The target was kinesin light chain from leotiomyceta, possibly a single domain of it.

Target sequence: MANLASTYWNQGRWKEAEDLGVLVMETRKRVLGHEHPDTLLSMANLAVTLKQLGRSYEAVRLLEECVTLRGQVLGIEHPDTTSCSTALLEWQVET

Starting minibinder: SNEEKAEIYAELLFLFNNFLDAAESLEDYEEKNGAEDDEELKKLIEILEEVVEELKEEIEELEQ

Here is the predicted structure of the unmutated complex.
């Protein structure tokens, strides 16, 4: 919960996190496959990064994909799926 | 405030450590499966290590 000045000084680090998070996620997709649980973890981490950058629509879309794939791979009741779904609902309730 | 900055940096440090752990696990996986010449992954690990160290130093400054 940073004020405007705090947000501005740390945006470079969040942008760096986006760049590196994309590389980690893409590397995991290449090596382990798109639906591998570790790949889905990287996908969720990237979504958090996008959210912090103020790119909420992109963050929600990526997290929706993560929830869908986790539901298919682990089941809708799996703790990783439900934790992701909970975060998605919180992000979608923005007014 | 320095407390708010420290919390944000701790969040970033946690995230970057997760990225580093992920990259190192991939390097291990590729090594065990006979893969070689993943220069992109090597560069990624080096960058992540540097960023993690920088964040640790910044957090220490805020806590002094």
């Amino acid at each position: 919960m940073a004020n405007l000045a705090s947000t501005y000084w740390n945006q470079g680090r969040w942008k760096e996190a986006e760049d590196l998070g994309v590389l980690v996620m893409e590397t995991r997709k290449r090596v382990l496959g798109h639906e591998h649980p570790d790949t889905l973890l990287s996908m969720a981490n990237l979504a958090v990064t996008l959210k912090q950058l103020g790119r909420s629509y992109e963050a929600v879309r990526l997290l929706e994909e993560c929830v869908t794939l986790r539901g298919q791979v682990l089941g809708i009741e799996h703790p990783d799926t439900t934790s992701c779904s909970t975060a998605l609902l919180e992000w979608q309730v923005e007014t | 405030s320095n407390e708010e900055k420290a919390e944000i940096y701790a969040e970033l440090l946690f995230l970057f450590n997760n990225f580093l752990d992920a990259a190192e696990s991939l390097e291990d996986y590729e090594e065990k499966n006979g893969a070689e010449d993943d220069e992109e992954l090597k560069k990624l690990i080096e960058i992540l290590e540097e960023v993690v160290e920088e964040l640790k130093e910044e957090i220490e400054e805020l806590e002094q």

All structures and changes in binding described here were predicted, not measured.

The first mutant, F19Y in the binder's helix 1, left predicted binding essentially unchanged. Both rings lay against target A17, L20, G21 and V24. Tyrosine added a hydrogen bond to the A17 backbone but lost target N45, apparently an even trade. The starting design was retained.

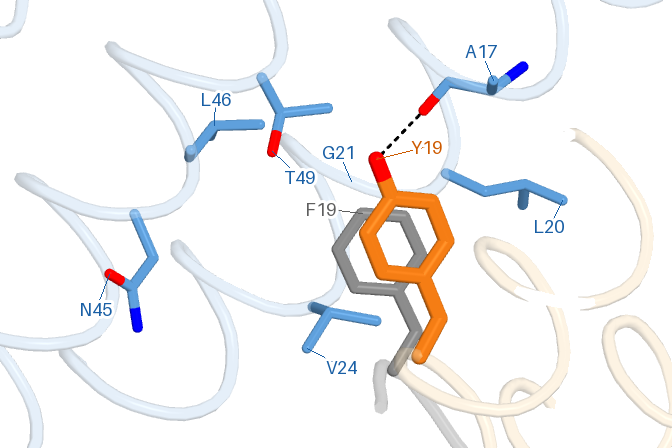
F19Y near target A17, L20, G21 and N45, with the old side chain gray, the new one orange and target residues blue. Only one of the repeated predictions is pictured each time, with dashes for its possible hydrogen bonds; the discussion ignores those that don't recur across predictions.

A22I, further along helix 1, reduced predicted binding. Alanine touched target R28, while isoleucine also reached V24 and S42. However, binder L15 and F19 both lost target N45, so the branched side chain may have displaced its neighbors. Alanine stayed.

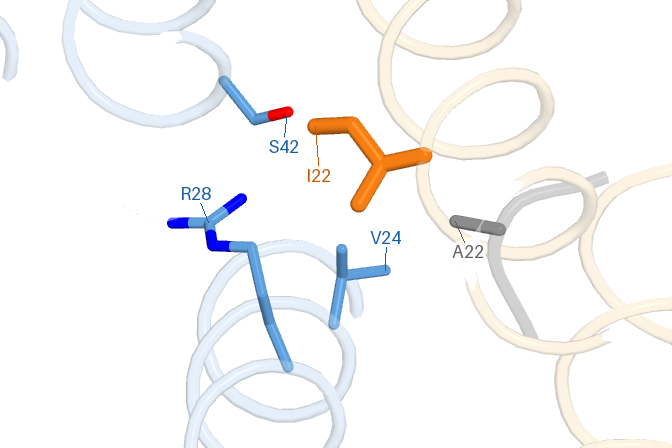
A22I beside target V24, R28 and S42.

L48G, in helix 2, improved predicted binding and became the best design so far. Glycine gave up the leucine's contact with target L20, but binder L20, A22 and E40 gained target L20, V24 and L23, respectively. Some other contacts disappeared, including those with target L32. Glycine usually destabilizes a helix, but removing bulk here perhaps let the binder settle differently.

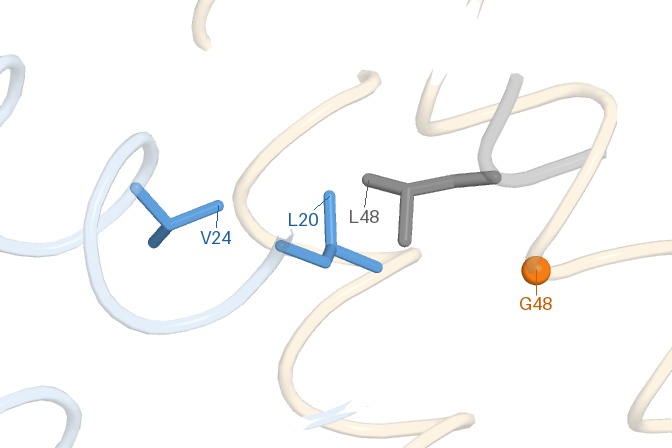
L48G with target L20 and V24.

Added to that design, K5R/L12A/E39V ranked far worse and was dropped. Binder position 5 only grazed target S6, and position 39 had no lasting contact in either form. In helix 1, L12 had rested against target R13 and W14, whereas alanine reached only W14. That lost packing was the likeliest cause, although it was not tested alone.

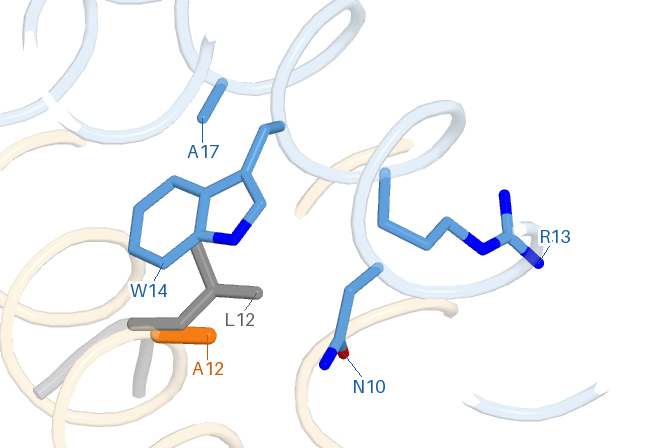
L12A among target N10, R13, W14 and A17.

L26Y was predicted to impair binding severely. The helix 1 leucine had nestled among target V24, T27, R28 and V31, but with tyrosine the binder could not be placed reliably. The rigid ring may have been too large for this site, and leucine was kept.

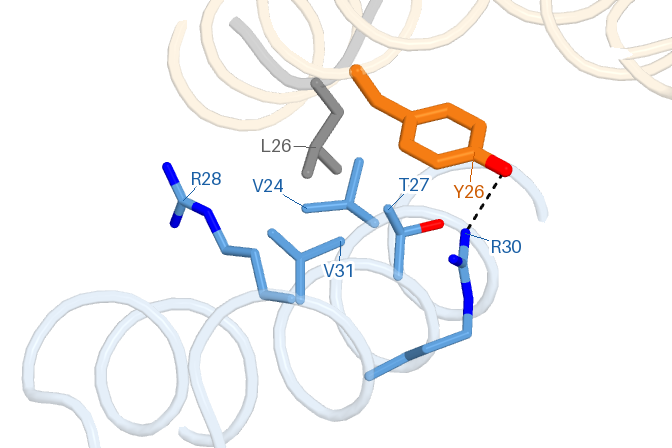
L26Y near target V24, T27, R28 and V31.

A23Y/L44V also ranked far worse and was discarded. Binder A23, in helix 1, had brushed target L20 and V24, while L44, in helix 2, had covered target D19, L20 and L23. No dependable binding arrangement emerged, so crowding by tyrosine and the shorter reach of valine both remained possible explanations.

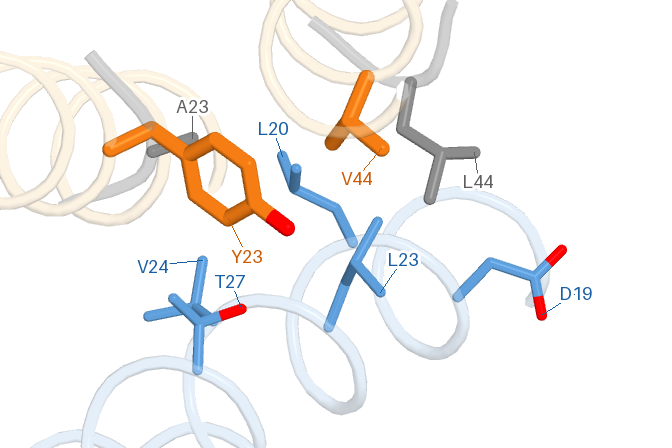
A23Y/L44V with target D19, L20, L23 and V24.

With Y9A/L15S/E58N, predicted binding was reduced. Binder position 9 kept target W9 but lost N10, and position 58 loosened its contact with W9. Serine at binder position 15 exchanged packing against target W14 and N45 for a hydrogen bond to T49, which probably could not repay the lost nonpolar surface. None of these mutations was kept.

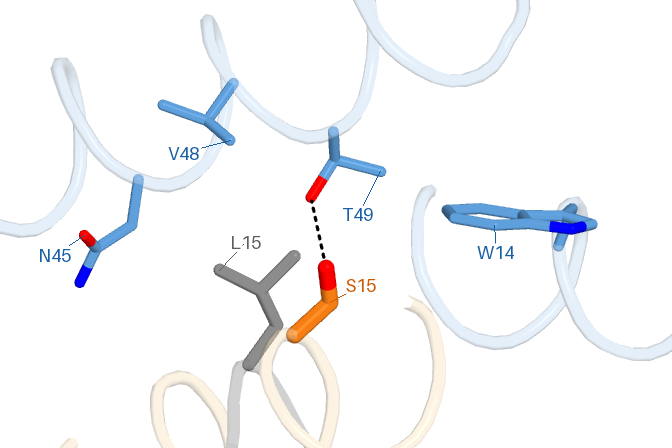
L15S beside target W14, N45, V48 and T49.

L15M/N18S, both in helix 1, ranked better and joined L48G in the best design so far. Methionine preserved the contacts with target W14 and N45 and extended to V48, plausibly because it is longer and more flexible than leucine. Serine only skimmed target N45, and binder F16 gained target R13. Neither mutation could be credited alone.

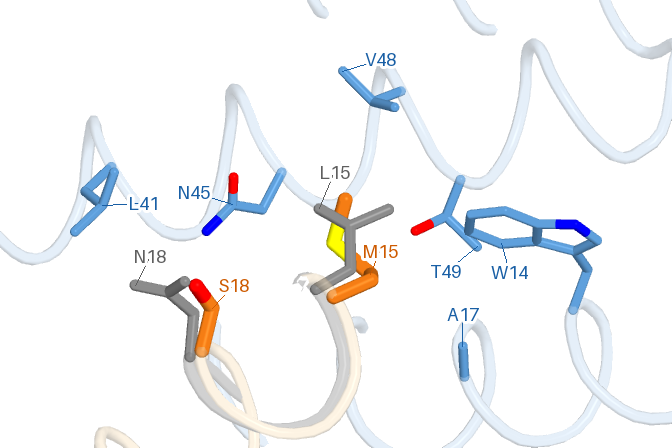
L15M/N18S with target W14, L41, N45 and V48.

L20F/N33P/I47R reduced predicted binding and was set aside. The phenylalanine still met target L20, the proline touched target T27, and the arginine formed a salt bridge with target E16. Despite new hydrogen bonds elsewhere, binder F16 lost target R13, and binder F19 lost target A17 and L46. Proline, which interrupts backbone hydrogen bonding, or the larger ring may have disturbed helix 1.

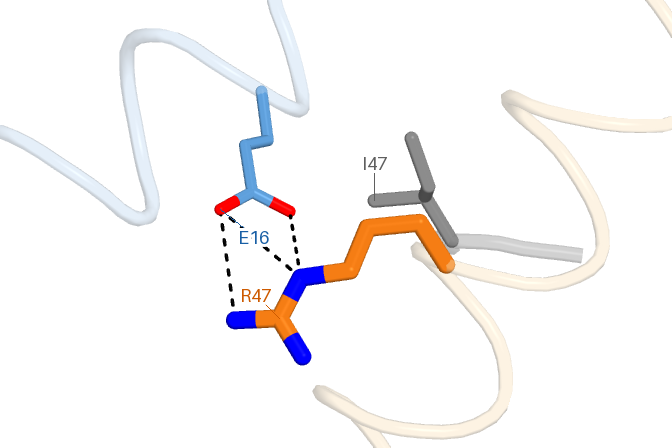
I47R next to target E16.

Predicted binding fell sharply with M15L/F16E, which was rejected. Leucine no longer reached target V48. Binder F16 had spanned target R13, E16 and A17, but glutamate retained only A17. Replacing an aromatic face with a negative charge near target E16 probably cost packing and added repulsion.

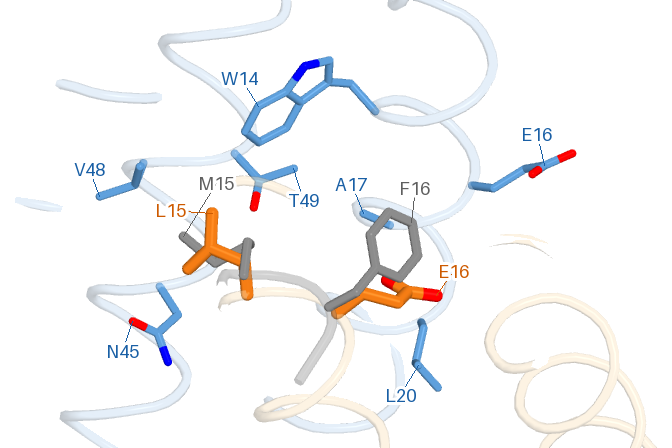
M15L/F16E among target W14, E16, A17 and V48.

E11S/E30Q/I47R was predicted to improve binding, and all three mutations entered the best design so far. In helix 1, position 11 still touched target W14 and position 30 still grazed target T27. In helix 2, arginine added a salt bridge to the existing contact with target E16, although it approached the likewise positive target R13. The bridge may have helped, as may the removal of two acidic side chains, but I47R had also appeared in a mutant that ranked worse.

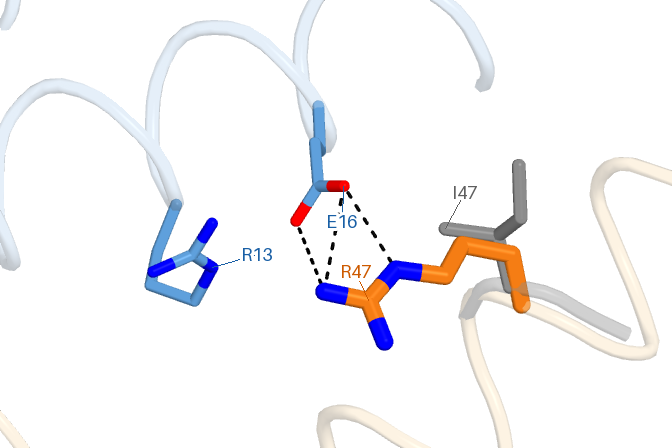
I47R with target R13 and E16.

S18Y/R47F ranked worse and was not adopted. Where serine had hardly met the target, tyrosine lay against L41, S42 and N45 and hydrogen-bonded to target R28 and the S42 backbone. Phenylalanine stayed against target E16 but could not form the salt bridge, a loss that may have outweighed the new contacts.

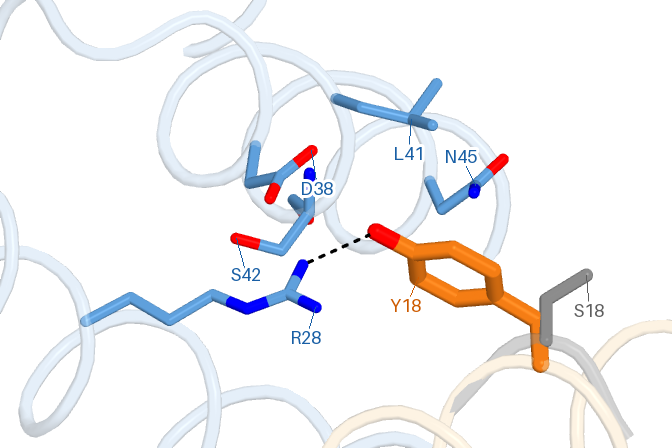
S18Y near target R28, L41, S42 and N45.

R47Y alone reduced predicted binding. Tyrosine touched target E16 and hydrogen-bonded to it, while binder L44 lost target D19. This suggested that a neutral hydrogen bond was a poor substitute for pairing opposite charges here, and arginine remained.

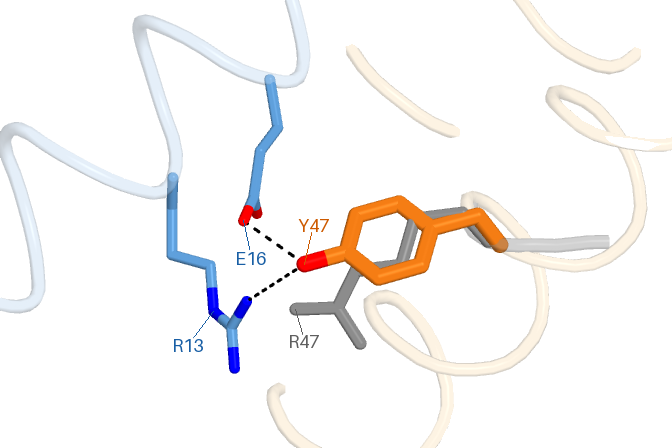
R47Y beside target R13 and E16.

M15L/S18E was predicted to impair binding and was dropped. This time leucine kept target W14, N45 and V48, and glutamate leaned more fully on N45. The visible loss was between binder F16 and target R13, so reaching V48 could not be the whole explanation for the earlier gain with M15 and S18.

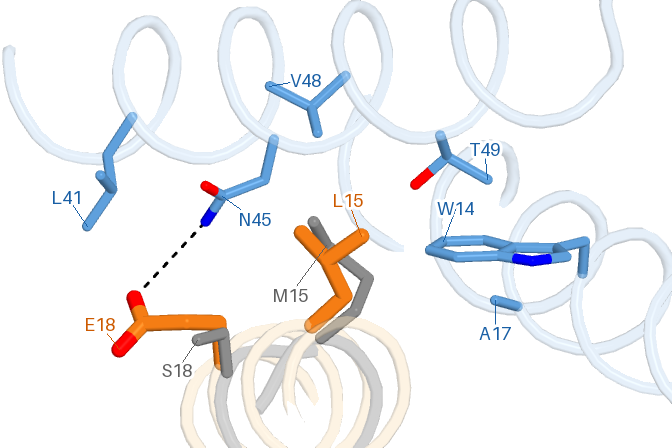
M15L/S18E with target W14, N45 and V48.

F16D greatly reduced predicted binding and was rejected. Aspartate held none of the ring's contacts with target R13, E16 and A17. The binder shifted, bringing its F14 onto target W14, N45 and V48, while its I8, Y9 and L12 lost target N10, W9 and R13, respectively. Together with the glutamate result, this pointed to F16 as an anchor that an acidic residue could not replace.

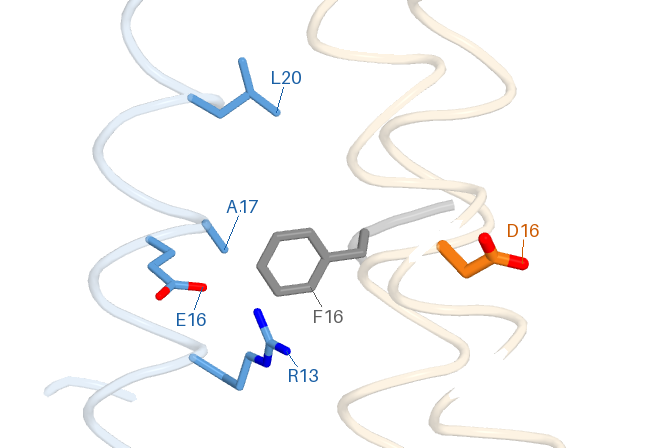
F16D among target R13, E16, A17 and L20.

L12E/L41M/L55A ranked far worse and went no further. Glutamate at binder position 12 kept target W14 and hydrogen-bonded to the backbone of target W9, but lost R13. In helix 2, methionine added target T27, while alanine weakened the contact with target W9. As with L12A, other mutations clouded the cause, but both results fitted a need for a sizable hydrophobic residue at position 12.

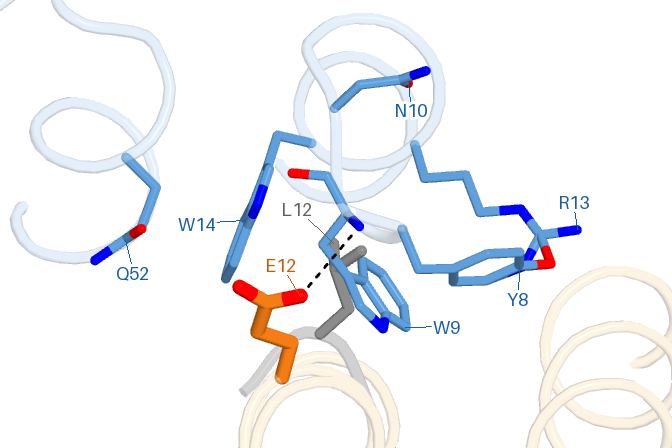
L12E near target W9, R13 and W14.

Predicted binding was about the same with F19N. The helix 1 phenylalanine had touched target A17, L20, G21, N45 and L46, whereas asparagine kept only L20, and binder F16 lost target R13. The contacts did not explain why this cost so little. The best design so far kept F19.

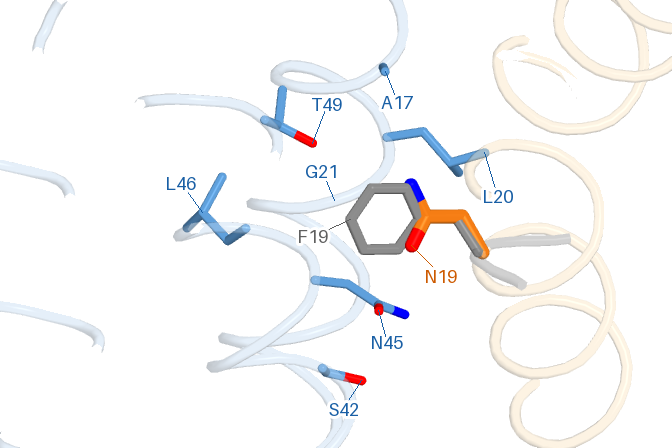
F19N with target A17, L20, G21, N45 and L46.

E40Q/E54D, both in helix 2, also left predicted binding essentially unchanged and was not carried forward. Glutamine rested on target L23 as glutamate had, suggesting that this contact did not need a charge. The shorter aspartate lost target W9 without evident penalty.

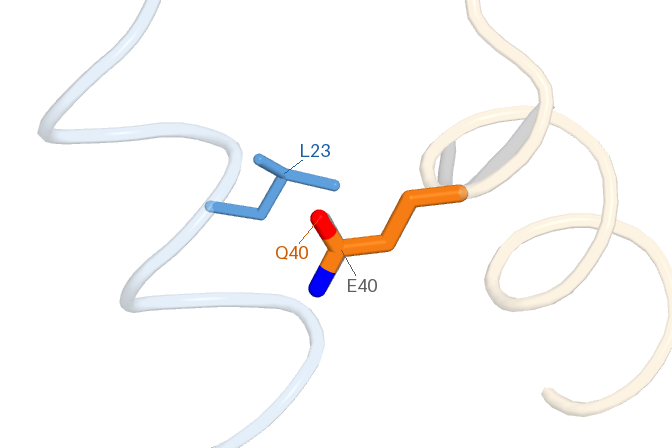
E40Q next to target L23.

Y9V/L26Y was predicted to impair binding greatly and was discarded. Valine still touched target W9. Tyrosine at binder position 26 kept target T27 and reached V31, but gave up V24 and R28. Because L26Y alone had also ranked far worse, a poorly fitting ring was the likelier cause.

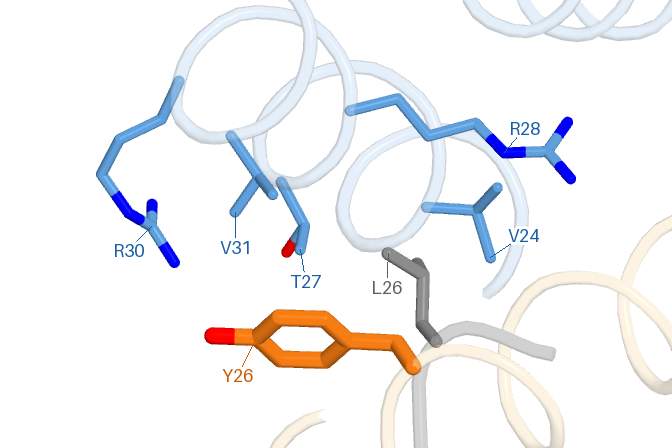
L26Y beside target V24, T27, R28 and V31.

The best design overall carried E11S/L15M/N18S/E30Q/I47R/L48G. Its predicted binding was far better than that of the starting design, and its interface was modelled with confidence.

Final sequence: SNEEKAEIYASLLFMFNSFLDAAESLEDYQEKNGAEDDEELKKLIERGEEVVEELKEEIEELEQ

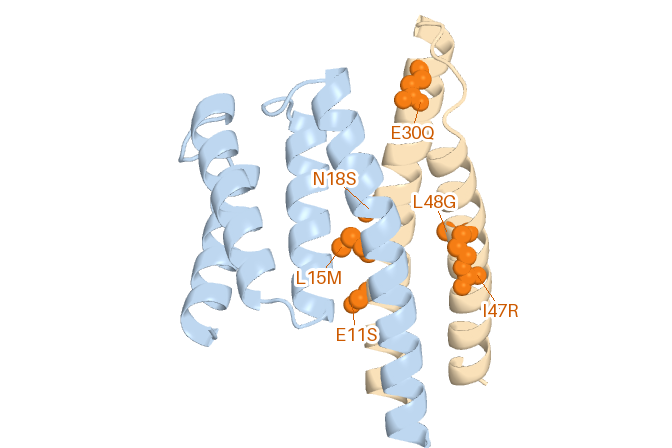
The final complex, with the target pale blue, the binder pale orange and side chains that differ from the start as orange spheres.

For this target, the predictions favored a hydrophobic stripe along the binder's helix 1: L12 against target R13 and W14, aromatic F16 across target R13, E16 and A17, and aliphatic L26 among target V24, T27 and R28. They also preferred flexible M15 against target W14, N45 and V48, paired with a small serine at binder position 18. On helix 2, they favored a positive residue at position 47 facing target E16, and glycine over leucine at 48, while L44 covered target D19, L20 and L23. Binder positions 19, 40 and 54 tolerated the substitutions tried. The predictions argued against an acidic residue at 16, tyrosine at 26, isoleucine at 22 and aromatic rings at 47. Less certainly, because these mutations came with others, they disfavored shrinking or charging position 12, enlarging 23 and shortening 44.